A phenylalanine, the only aromatic residue of the site considered here, sits in a short loop between two helices of integration host factor subunit alpha from Thermodesulfobacteriota. This protein is our target, and the binder is an antibody Fv. All structures and binding effects are computed, with no experimental measurement behind them.

Target: MAVTKDDIVARVHELGFSKKQAVDLVETLIEIMKSTLERGEDILISGFGKFCVKSKKPRRGRNPATGEDLMLRARRVITFKCSGKLRNKINAASPAPAVPAEADQSAMP

Starting binder: VH: EVKLEESGGGLVQPGGSMKLSCAASGFTFSEHIMDWVRQSPEKGLEWVAEIKTKKSGYAIHYAESVKGRFTVSRDDSKSSVYLQMNSLRAEDTGIYYCSGDDFDYWGQGTLVTVSA VL: QVVLTQSPGIMSASPGEKVTITCSASSSIIAMYWFQQKPGTSPKLWIYSTSKLESGVPARFRGSGSGTSYSLTISRMEAEDAATYYCQQNNIDSSTFGGGTKLEIK

This is the structural model for those sequences.
């Protein structure tokens, strides 16, 4: 079962915002993230992670039905890199194997 | 069918006092922030006060124009919100509405006239 | 204490005409709300969250804007749209309304 936008809105509402204010805050946050990524800019949330926009170059392909050449247009994808702080929090909640872990090498601000 | 009904308006002299009431039905009153909004021909709509829910500690906020003179309160057991207005001035004249959470619900208004 | 300035204060439009009402905020806000009021009635929430139409609001209405600049647009004026429109910003501890725009049908 996944936490939804409505679940997040309900939590914000519980902090003393009205229902519509809570919706406005959550949806505005999401729209800031969308427009930032649309511009090709990264989003860094300290202690959580980094959303990065990566470009995939145009490449030649072949229509499998006809054998004709086609050009696959340039695309952009979004990747997420978990901060070291978040990674540690997630792993502290999971049962770990008895094998000793390496020192934590990935921390983000 | 949500219903909000204001009462208690009328004529009052400058410096006088008046208490407005708003009775609510058709929704779970205790879960909604309640507001008072007034309207005059000179200023149009003007927010006056809010009172939040029990979960928010009944937090209260006022417009600067009424701070220190007006007191908002609510009684969740009676599904009612109140506005005590003291030291009334001519510029407080207008129609006073009570409004429900997010201004979705409005009463018909009650007229307050402050005149010598 | 955000001040909202509506423009124009009053205007007329013929049926079918495009109408634009603006609302400027003295500092950046997150969202704008719009109310419609006809004579002798209480205000009605018309547009919330800047661009979302309240239930029952005709699709010819549109809200837009960000930061300090917001607008309400009617794509094709109809006689029933004649009313006064108010913009509103709504904070956790305060709210303010614009001065209103009276829209009349020619």
């Amino acid at each position: 079962m996944a936490v939804t936008k409505d679940d997040i809105v309900a939590r914000v509402h519980e902090l003393g915002f009205s229902k519509k204010q809570a919706v406005d805050l959550v949806e505005t946050l999401i729209e800031i993230m969308k427009s930032t990524l649309e511009r090709g800019e990264d989003i860094l949330i300290s202690g959580f992670g980094k959303f990065c926009v990566k470009s995939k170059k145009p490449r030649r392909g072949r229509n499998p039905a006809t054998g004709e050449d086609l050009m696959l247009r340039a695309r952009r994808v979004i990747t997420f890199k978990c901060s070291g702080k978040l990674r540690n929090k997630i792993n502290a909640a999971s049962p770990a194997p008895a094998v000793p872990a390496e020192a934590d090498q990935s921390a983000m601000p | 069918e949500v219903k909000l009904e204001e009462s208690g308006g009328g004529l009052v002299q400058p410096g006088g006092s008046m208490k407005l009431s708003c009775a609510a039905s058709g929704f779970t009153f205790s879960e909604h922030i309640m507001d008072w909004v007034r309207q005059s021909p000179e200023k149009g709509l003007e927010w006056v006060a809010e009172i939040k829910t029990k979960k928010s500690g009944y937090a209260i906020h006022y417009a600067e124009s009424v701070k220190g003179r007006f007191t908002v309160s609510r009684d969740d057991s009676k599904s009612s919100v109140y506005l005590q207005m003291n030291s009334l001035r001519a510029e407080d004249t207008g129609i006073y509405y009570c409004s429900g959470d997010d201004f979705d619900y409005w009463g018909q208004g009650t007229l307050v006239t402050v005149s010598a | 204490q955000v001040v909202l300035t509506q423009s124009p204060g009053i205007m007329s439009a013929s049926p079918g005409e495009k109408v634009t009402i603006t609302c400027s905020a003295s500092s950046s806000i997150i969202a704008m709300y719009w109310f419609q009021q006809k004579p002798g009635t209480s205000p009605k929430l018309w547009i919330y969250s800047t661009s979302k139409l309240e239930s029952g609001v005709p699709a010819r209405f549109r809200g837009s804007g960000s930061g300090t600049s917001y607008s309400l647009t009617i794509s094709r004026m109809e006689a029933e749209d004649a009313a006064t429109y108010y913009c509103q910003q709504n904070n956790i501890d305060s709210s303010t309304f614009g001065g209103g725009t009276k829209l009349e049908i020619k």

HC and LC mark the binder's heavy and light chains, each numbered sequentially. Residues without a chain label, such as that phenylalanine, F17, belong to the target. Each mutant is made from the running best and compared with it. The starting binder has no reliable predicted pose, so its contacts are unknown.

## Mutant 1

Problem: Weaker or stronger: the binder with Y to E at position 33 in LC CDR1 and K to R at position 52 in LC CDR2?

Solution: Weaker, by prediction. The pose remains uncertain, so contacts offer no explanation.

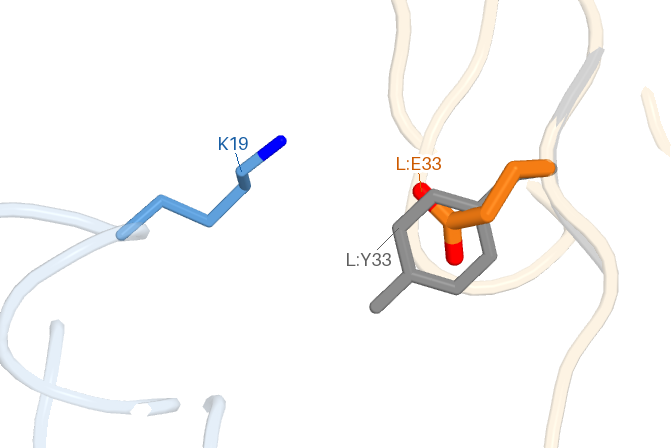
LC Y to E at position 33 near K19, with the earlier binder overlaid on the new pose (old side chain gray, new orange, target blue). In every panel, a dashed line is a polar contact in that particular model; the text counts only contacts that most of the models share.

## Mutant 2

Problem: True or false: with S to R at position 49 in LC CDR2, the binder no longer binds as well as the running best.

Solution: True, it is predicted to bind less well. Arginine adds bulk and charge, but without a dependable pose neither can be blamed.

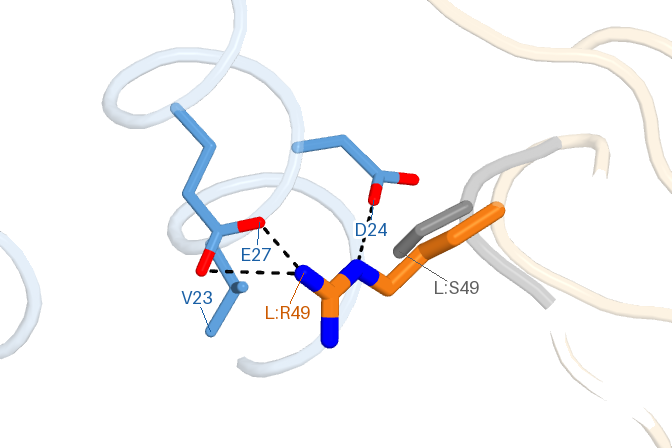
LC S to R at position 49, with V23, D24 and E27.

## Mutant 3

Problem: Give me a call on Y to F at LC position 33 with K to S at LC position 52: keep, cut, or indifferent?

Solution: Cut; predicted binding worsens. A hydroxyl and a positive charge disappear together, and the unresolved pose hides which matters.

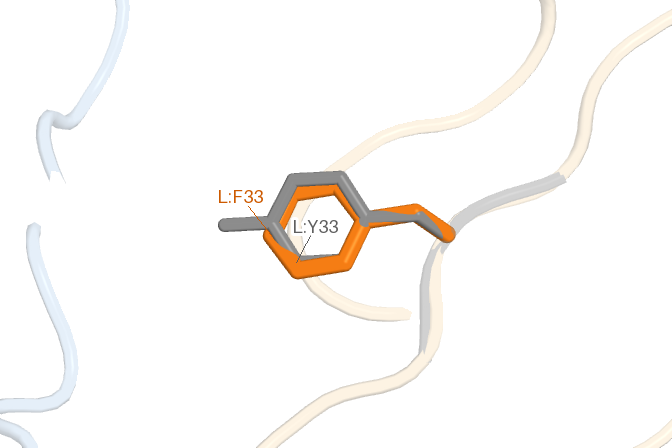
LC Y to F at position 33, overlaid on the new pose, with no target residue close enough to draw.

## Mutant 4

Problem: Weaker or stronger: S to T at position 56 in HC CDR2, with A to G at position 31 in LC CDR1?

Solution: Neither, as modelled. Adding one methyl group and removing another leaves the pose unsettled. The starting binder stays.

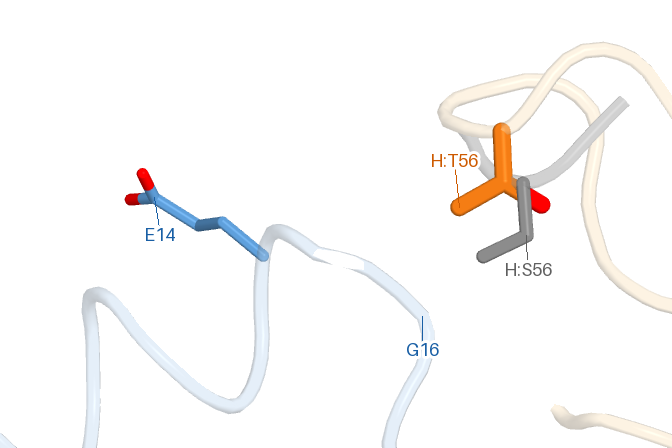
HC S to T at position 56, with E14 and G16.

## Mutant 5

Problem: True or false: S to N at HC position 56, with A to Y at LC position 31, weakens binding.

Solution: True, predicted binding falls. Again no trustworthy pose shows why.

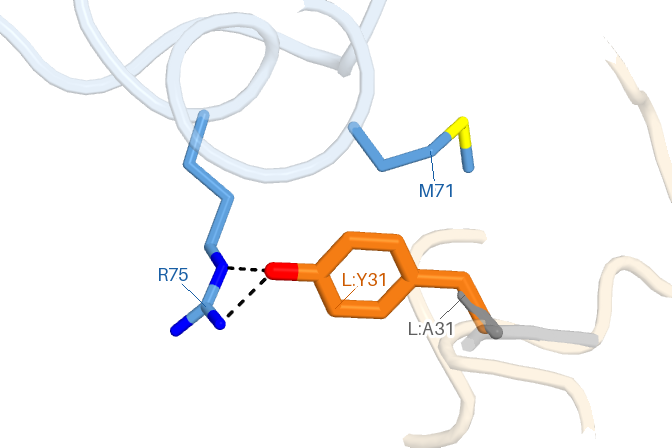
LC A to Y at position 31, overlaid on the new pose, with M71 and R75.

## Mutant 6

Problem: Keep, cut, or indifferent: I to Y at position 92 in LC CDR3?

Solution: Keep; predicted binding improves greatly, and this becomes the running best. A credible pose appears, with LC Y92 lying against G16 and F17 and hydrogen bonding to the L15 backbone. Glycine leaves the loop's backbone exposed, which probably suits a flat ring with a polar tip.

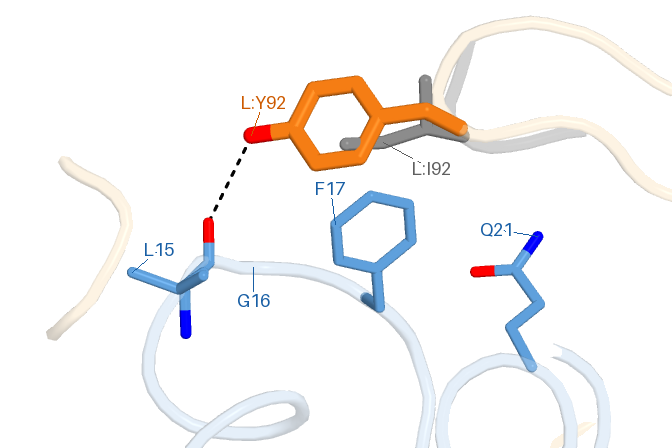
LC I to Y at position 92, with L15, G16, F17 and Q21.

## Mutant 7

Problem: LC I30, in CDR1, rests on D24, L25 and T28, while LC Y33 touches K20 and hydrogen bonds to D24. Weaker or stronger: I to E at position 30 with Y to L at position 33?

Solution: Far weaker, by prediction, and the pose becomes unreliable. Glutamate would bring negative charge beside D24, and leucine cannot make tyrosine's hydrogen bond. Either could be responsible.

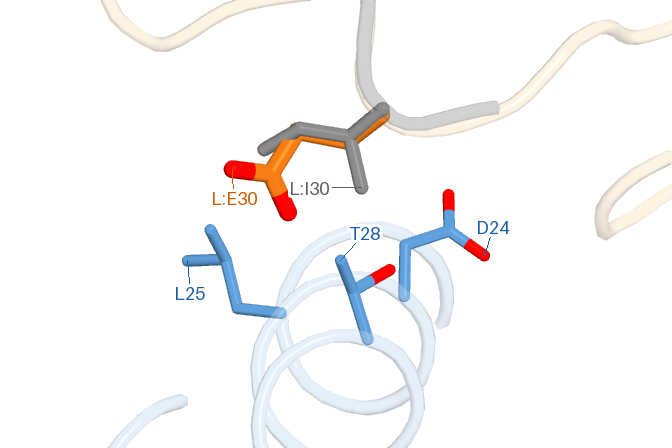
LC I to E at position 30, overlaid on the earlier pose, with D24, L25 and T28.

## Mutant 8

Problem: HC I33, in CDR1, contacts S18, and LC A31 contacts D24. True or false: I to L at HC position 33, with A to D at LC position 31, weakens binding.

Solution: True, predicted binding drops sharply and no dependable pose survives. Aspartate may repel D24, or leucine's different branching may fit poorly against S18.

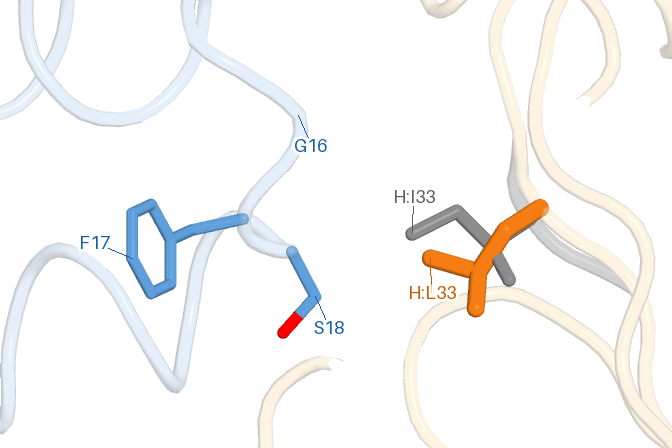
HC I to L at position 33, overlaid on the earlier pose, with G16, F17 and S18.

## Mutant 9

Problem: HC S56 grazes G16, and LC N91, in CDR3, hydrogen bonds to Q21 through its own backbone. Your call on S to T at HC position 56 with N to F at LC position 91?

Solution: Indifferent; predicted binding is flat, so neither edit carries forward. HC T56 sits more firmly against G16. LC F91 retains the bond to Q21, presumably because that bond needs no particular side chain.

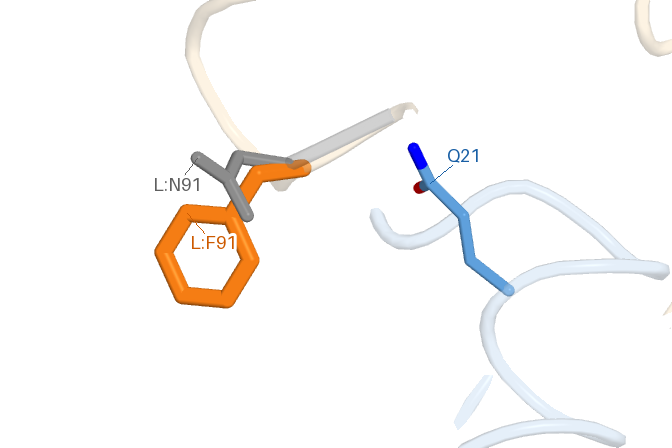
LC N to F at position 91, with Q21.

## Mutant 10

Problem: LC Y92 covers G16 and F17 and bonds to the L15 backbone. Weaker or stronger: Y to W at position 92?

Solution: Weaker, as modelled. Tryptophan still covers G16 and F17 but loses the L15 bond, and HC D102 loses its hydrogen bond to the K19 backbone. Tyrosine's hydroxyl seems to supply something that a larger ring cannot.

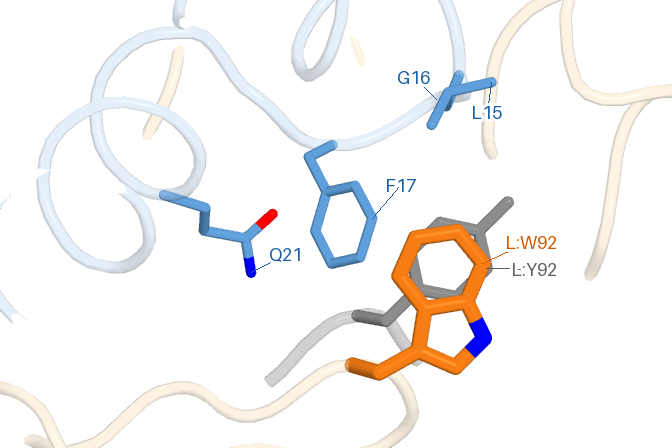
LC Y to W at position 92, with L15, G16, F17 and Q21.

## Mutant 11

Problem: HC K55, in CDR2, has no lasting target contact, while LC K52 forms a salt bridge with E27. True or false: K to Y at HC position 55, with K to H at LC position 52, weakens binding.

Solution: True, predicted binding is far poorer and the pose turns uncertain. Shorter, mostly neutral histidine probably cannot maintain the salt bridge, though the new tyrosine may also interfere.

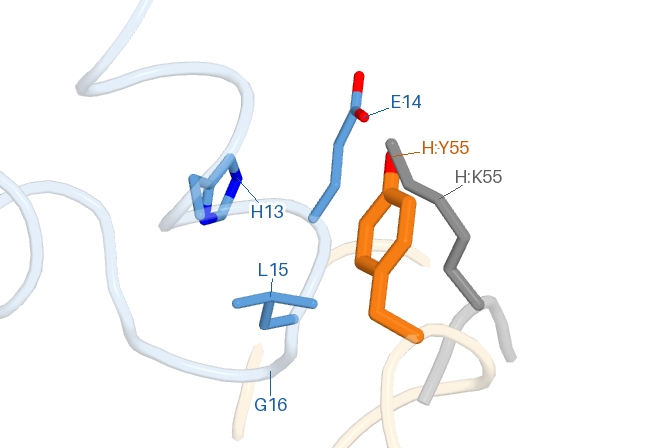
HC K to Y at position 55, with H13, E14, L15 and G16.

## Mutant 12

Problem: LC K52 pairs with E27. Keep, cut, or indifferent: K to R at LC position 52 alone?

Solution: Indifferent; predicted binding holds level, and lysine stays. Arginine forms the same salt bridge, suggesting that either long, positive side chain serves.

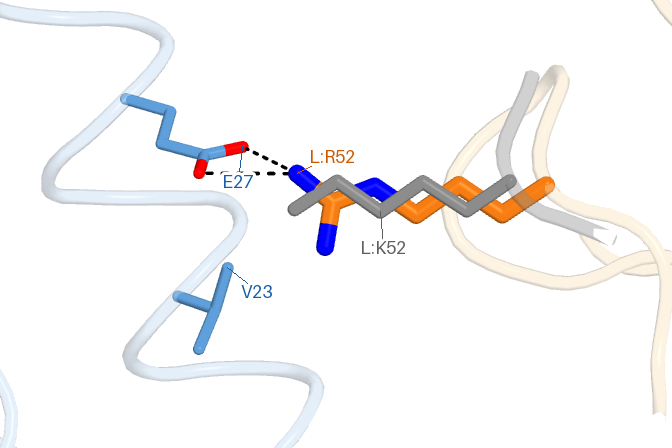
LC K to R at position 52, with V23 and E27.

## Mutant 13

Problem: LC Y48, a framework residue, leans on K20, and the LC N91 backbone bonds to Q21. Weaker or stronger: Y to W at position 48 with N to S at position 91?

Solution: Stronger, by prediction, and both edits join the running best. LC W48 reaches V23 as well as K20, while LC S91 preserves the backbone bond. The broader nonpolar contact is a plausible cause, though neither edit is tested alone.

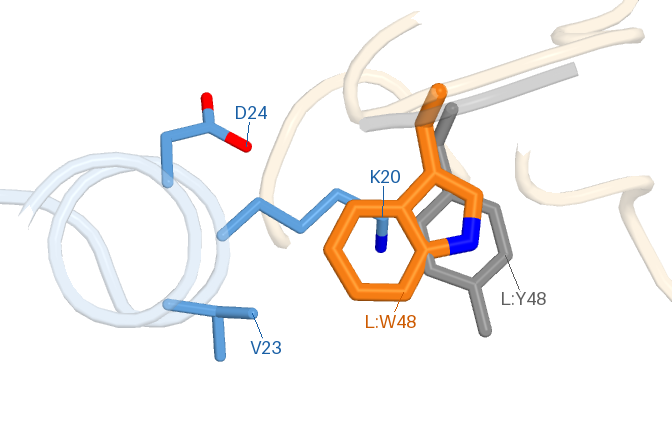
LC Y to W at position 48, with K20, V23 and D24.

## Mutant 14

Problem: HC S56 brushes L15 and G16, and LC N90, in CDR3, contacts Q21. True or false: S to N at HC position 56, with N to R at LC position 90, weakens binding.

Solution: False; it is predicted to bind better, and both edits carry forward. HC N56 hydrogen bonds to the E14 backbone and settles against G16, which HC K52 now touches too. LC R90 still contacts Q21. Asparagine's amide may reach backbone that serine cannot, but the credit is unassigned. The same HC edit appears in mutant 5, so its partner edit and the surrounding pose probably matter.

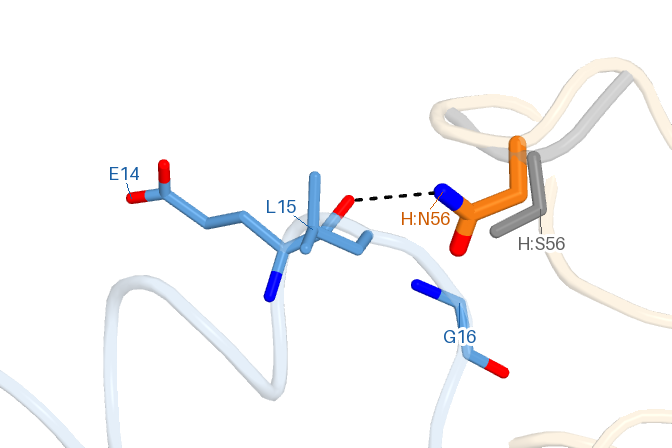
HC S to N at position 56, with E14, L15 and G16.

## Mutant 15

Problem: LC Y33 lies against K20 and D24, hydrogen bonding to the latter, and LC E54 skims K20. Your call on Y to K at position 33 with E to D at position 54?

Solution: Cut; predicted binding worsens. LC K33 only grazes K20, and LC D54 makes no persistent contact. HC D102 gains contact with S18 but loses its bonds to the K19 and K20 backbone, and LC I30 leaves L25. Lysine might seem suited to D24, yet no salt bridge forms. Losing the ring probably loosens its neighbours, although the second edit may contribute.

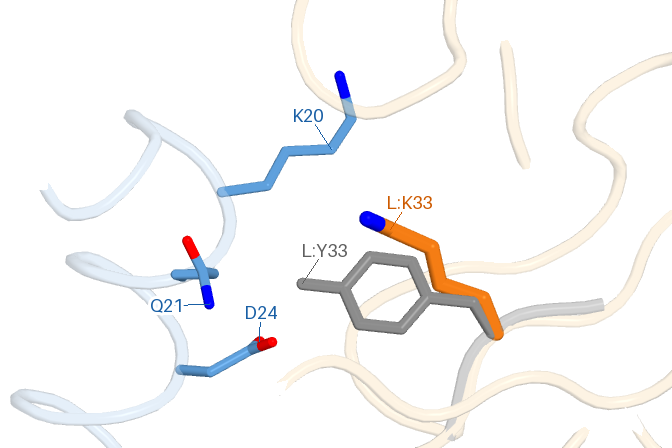
LC Y to K at position 33, with K20, Q21 and D24.

## Mutant 16

Problem: LC S91 bonds to Q21 through its backbone. Weaker or stronger: S to H at position 91?

Solution: Neither, as modelled, so serine stays. The bond persists, as with asparagine and phenylalanine, suggesting that this side chain matters little.

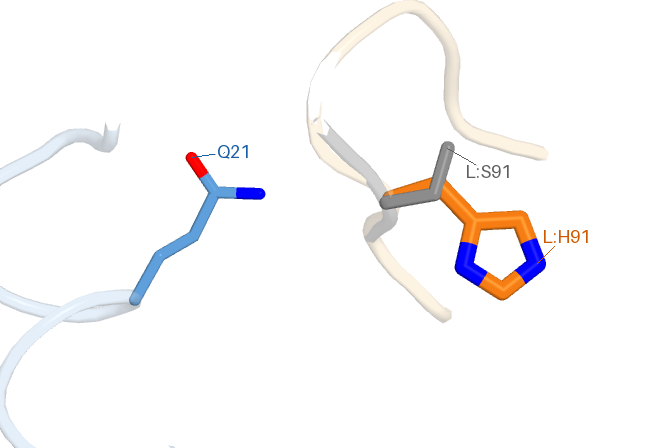
LC S to H at position 91, with Q21.

## Mutant 17

Problem: HC I33 touches S18, and LC K52 pairs with E27. True or false: I to V at HC position 33, with K to R at LC position 52, weakens binding.

Solution: True, it is predicted to bind far less well. LC R52 keeps the salt bridge, but HC V33 loses steady contact with the target and LC Y33 no longer presses against D24. Since the arginine edit is neutral in mutant 12, on an earlier running best, the shorter valine is the likelier cause.

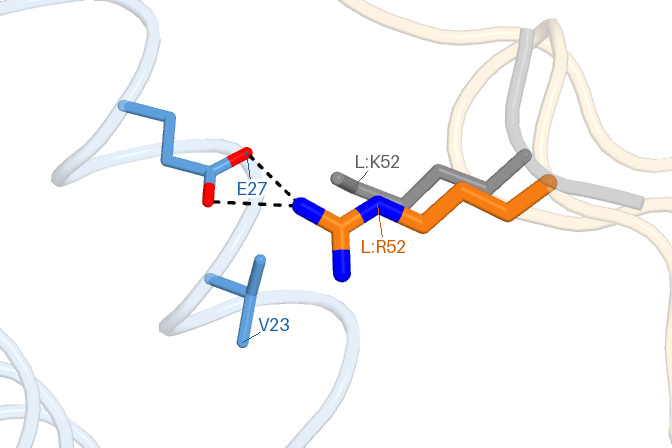
LC K to R at position 52, with V23 and E27.

## What the target wants

The overall best is mutant 14. It carries S to N at HC position 56 and four LC edits: Y to W at position 48, N to R at position 90, N to S at position 91 and I to Y at position 92. Its predicted binding is far better than the start's, with moderate confidence in the interface.

Final binder: VH: EVKLEESGGGLVQPGGSMKLSCAASGFTFSEHIMDWVRQSPEKGLEWVAEIKTKKNGYAIHYAESVKGRFTVSRDDSKSSVYLQMNSLRAEDTGIYYCSGDDFDYWGQGTLVTVSA VL: QVVLTQSPGIMSASPGEKVTITCSASSSIIAMYWFQQKPGTSPKLWIWSTSKLESGVPARFRGSGSGTSYSLTISRMEAEDAATYYCQQRSYDSSTFGGGTKLEIK

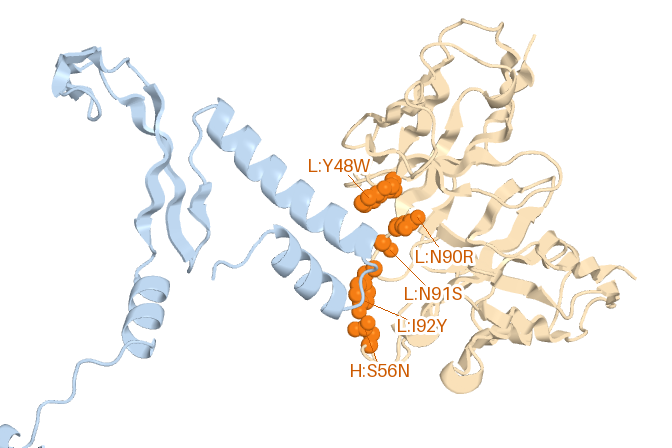
The final complex, target pale blue and binder pale orange, with side chains that differ from the start as orange spheres.

At the loop, the predictions favor tyrosine at LC 92, covering G16 and F17 and bonding to the L15 backbone. They also appear to favor asparagine at HC 56 for the E14 backbone and isoleucine at HC 33 against S18.

Along the following helix, the modelled interface surrounds K20 with LC Y33, LC L45 and LC W48, adding a salt bridge from HC D104. HC D102 hydrogen bonds to S18 and the K19 and K20 backbone, though neither aspartate is varied. D24 takes hydrogen bonds from LC Y33 and LC S49, with small or nonpolar neighbours at LC 30 and 31. E27 favors lysine or arginine at LC 52, while LC 91 tolerates varied side chains.

The predictions disfavor tryptophan at LC 92. From paired edits, and so less certainly, they also argue against acidic residues beside D24, replacing LC Y33 or HC I33, and removing the positive charge opposite E27.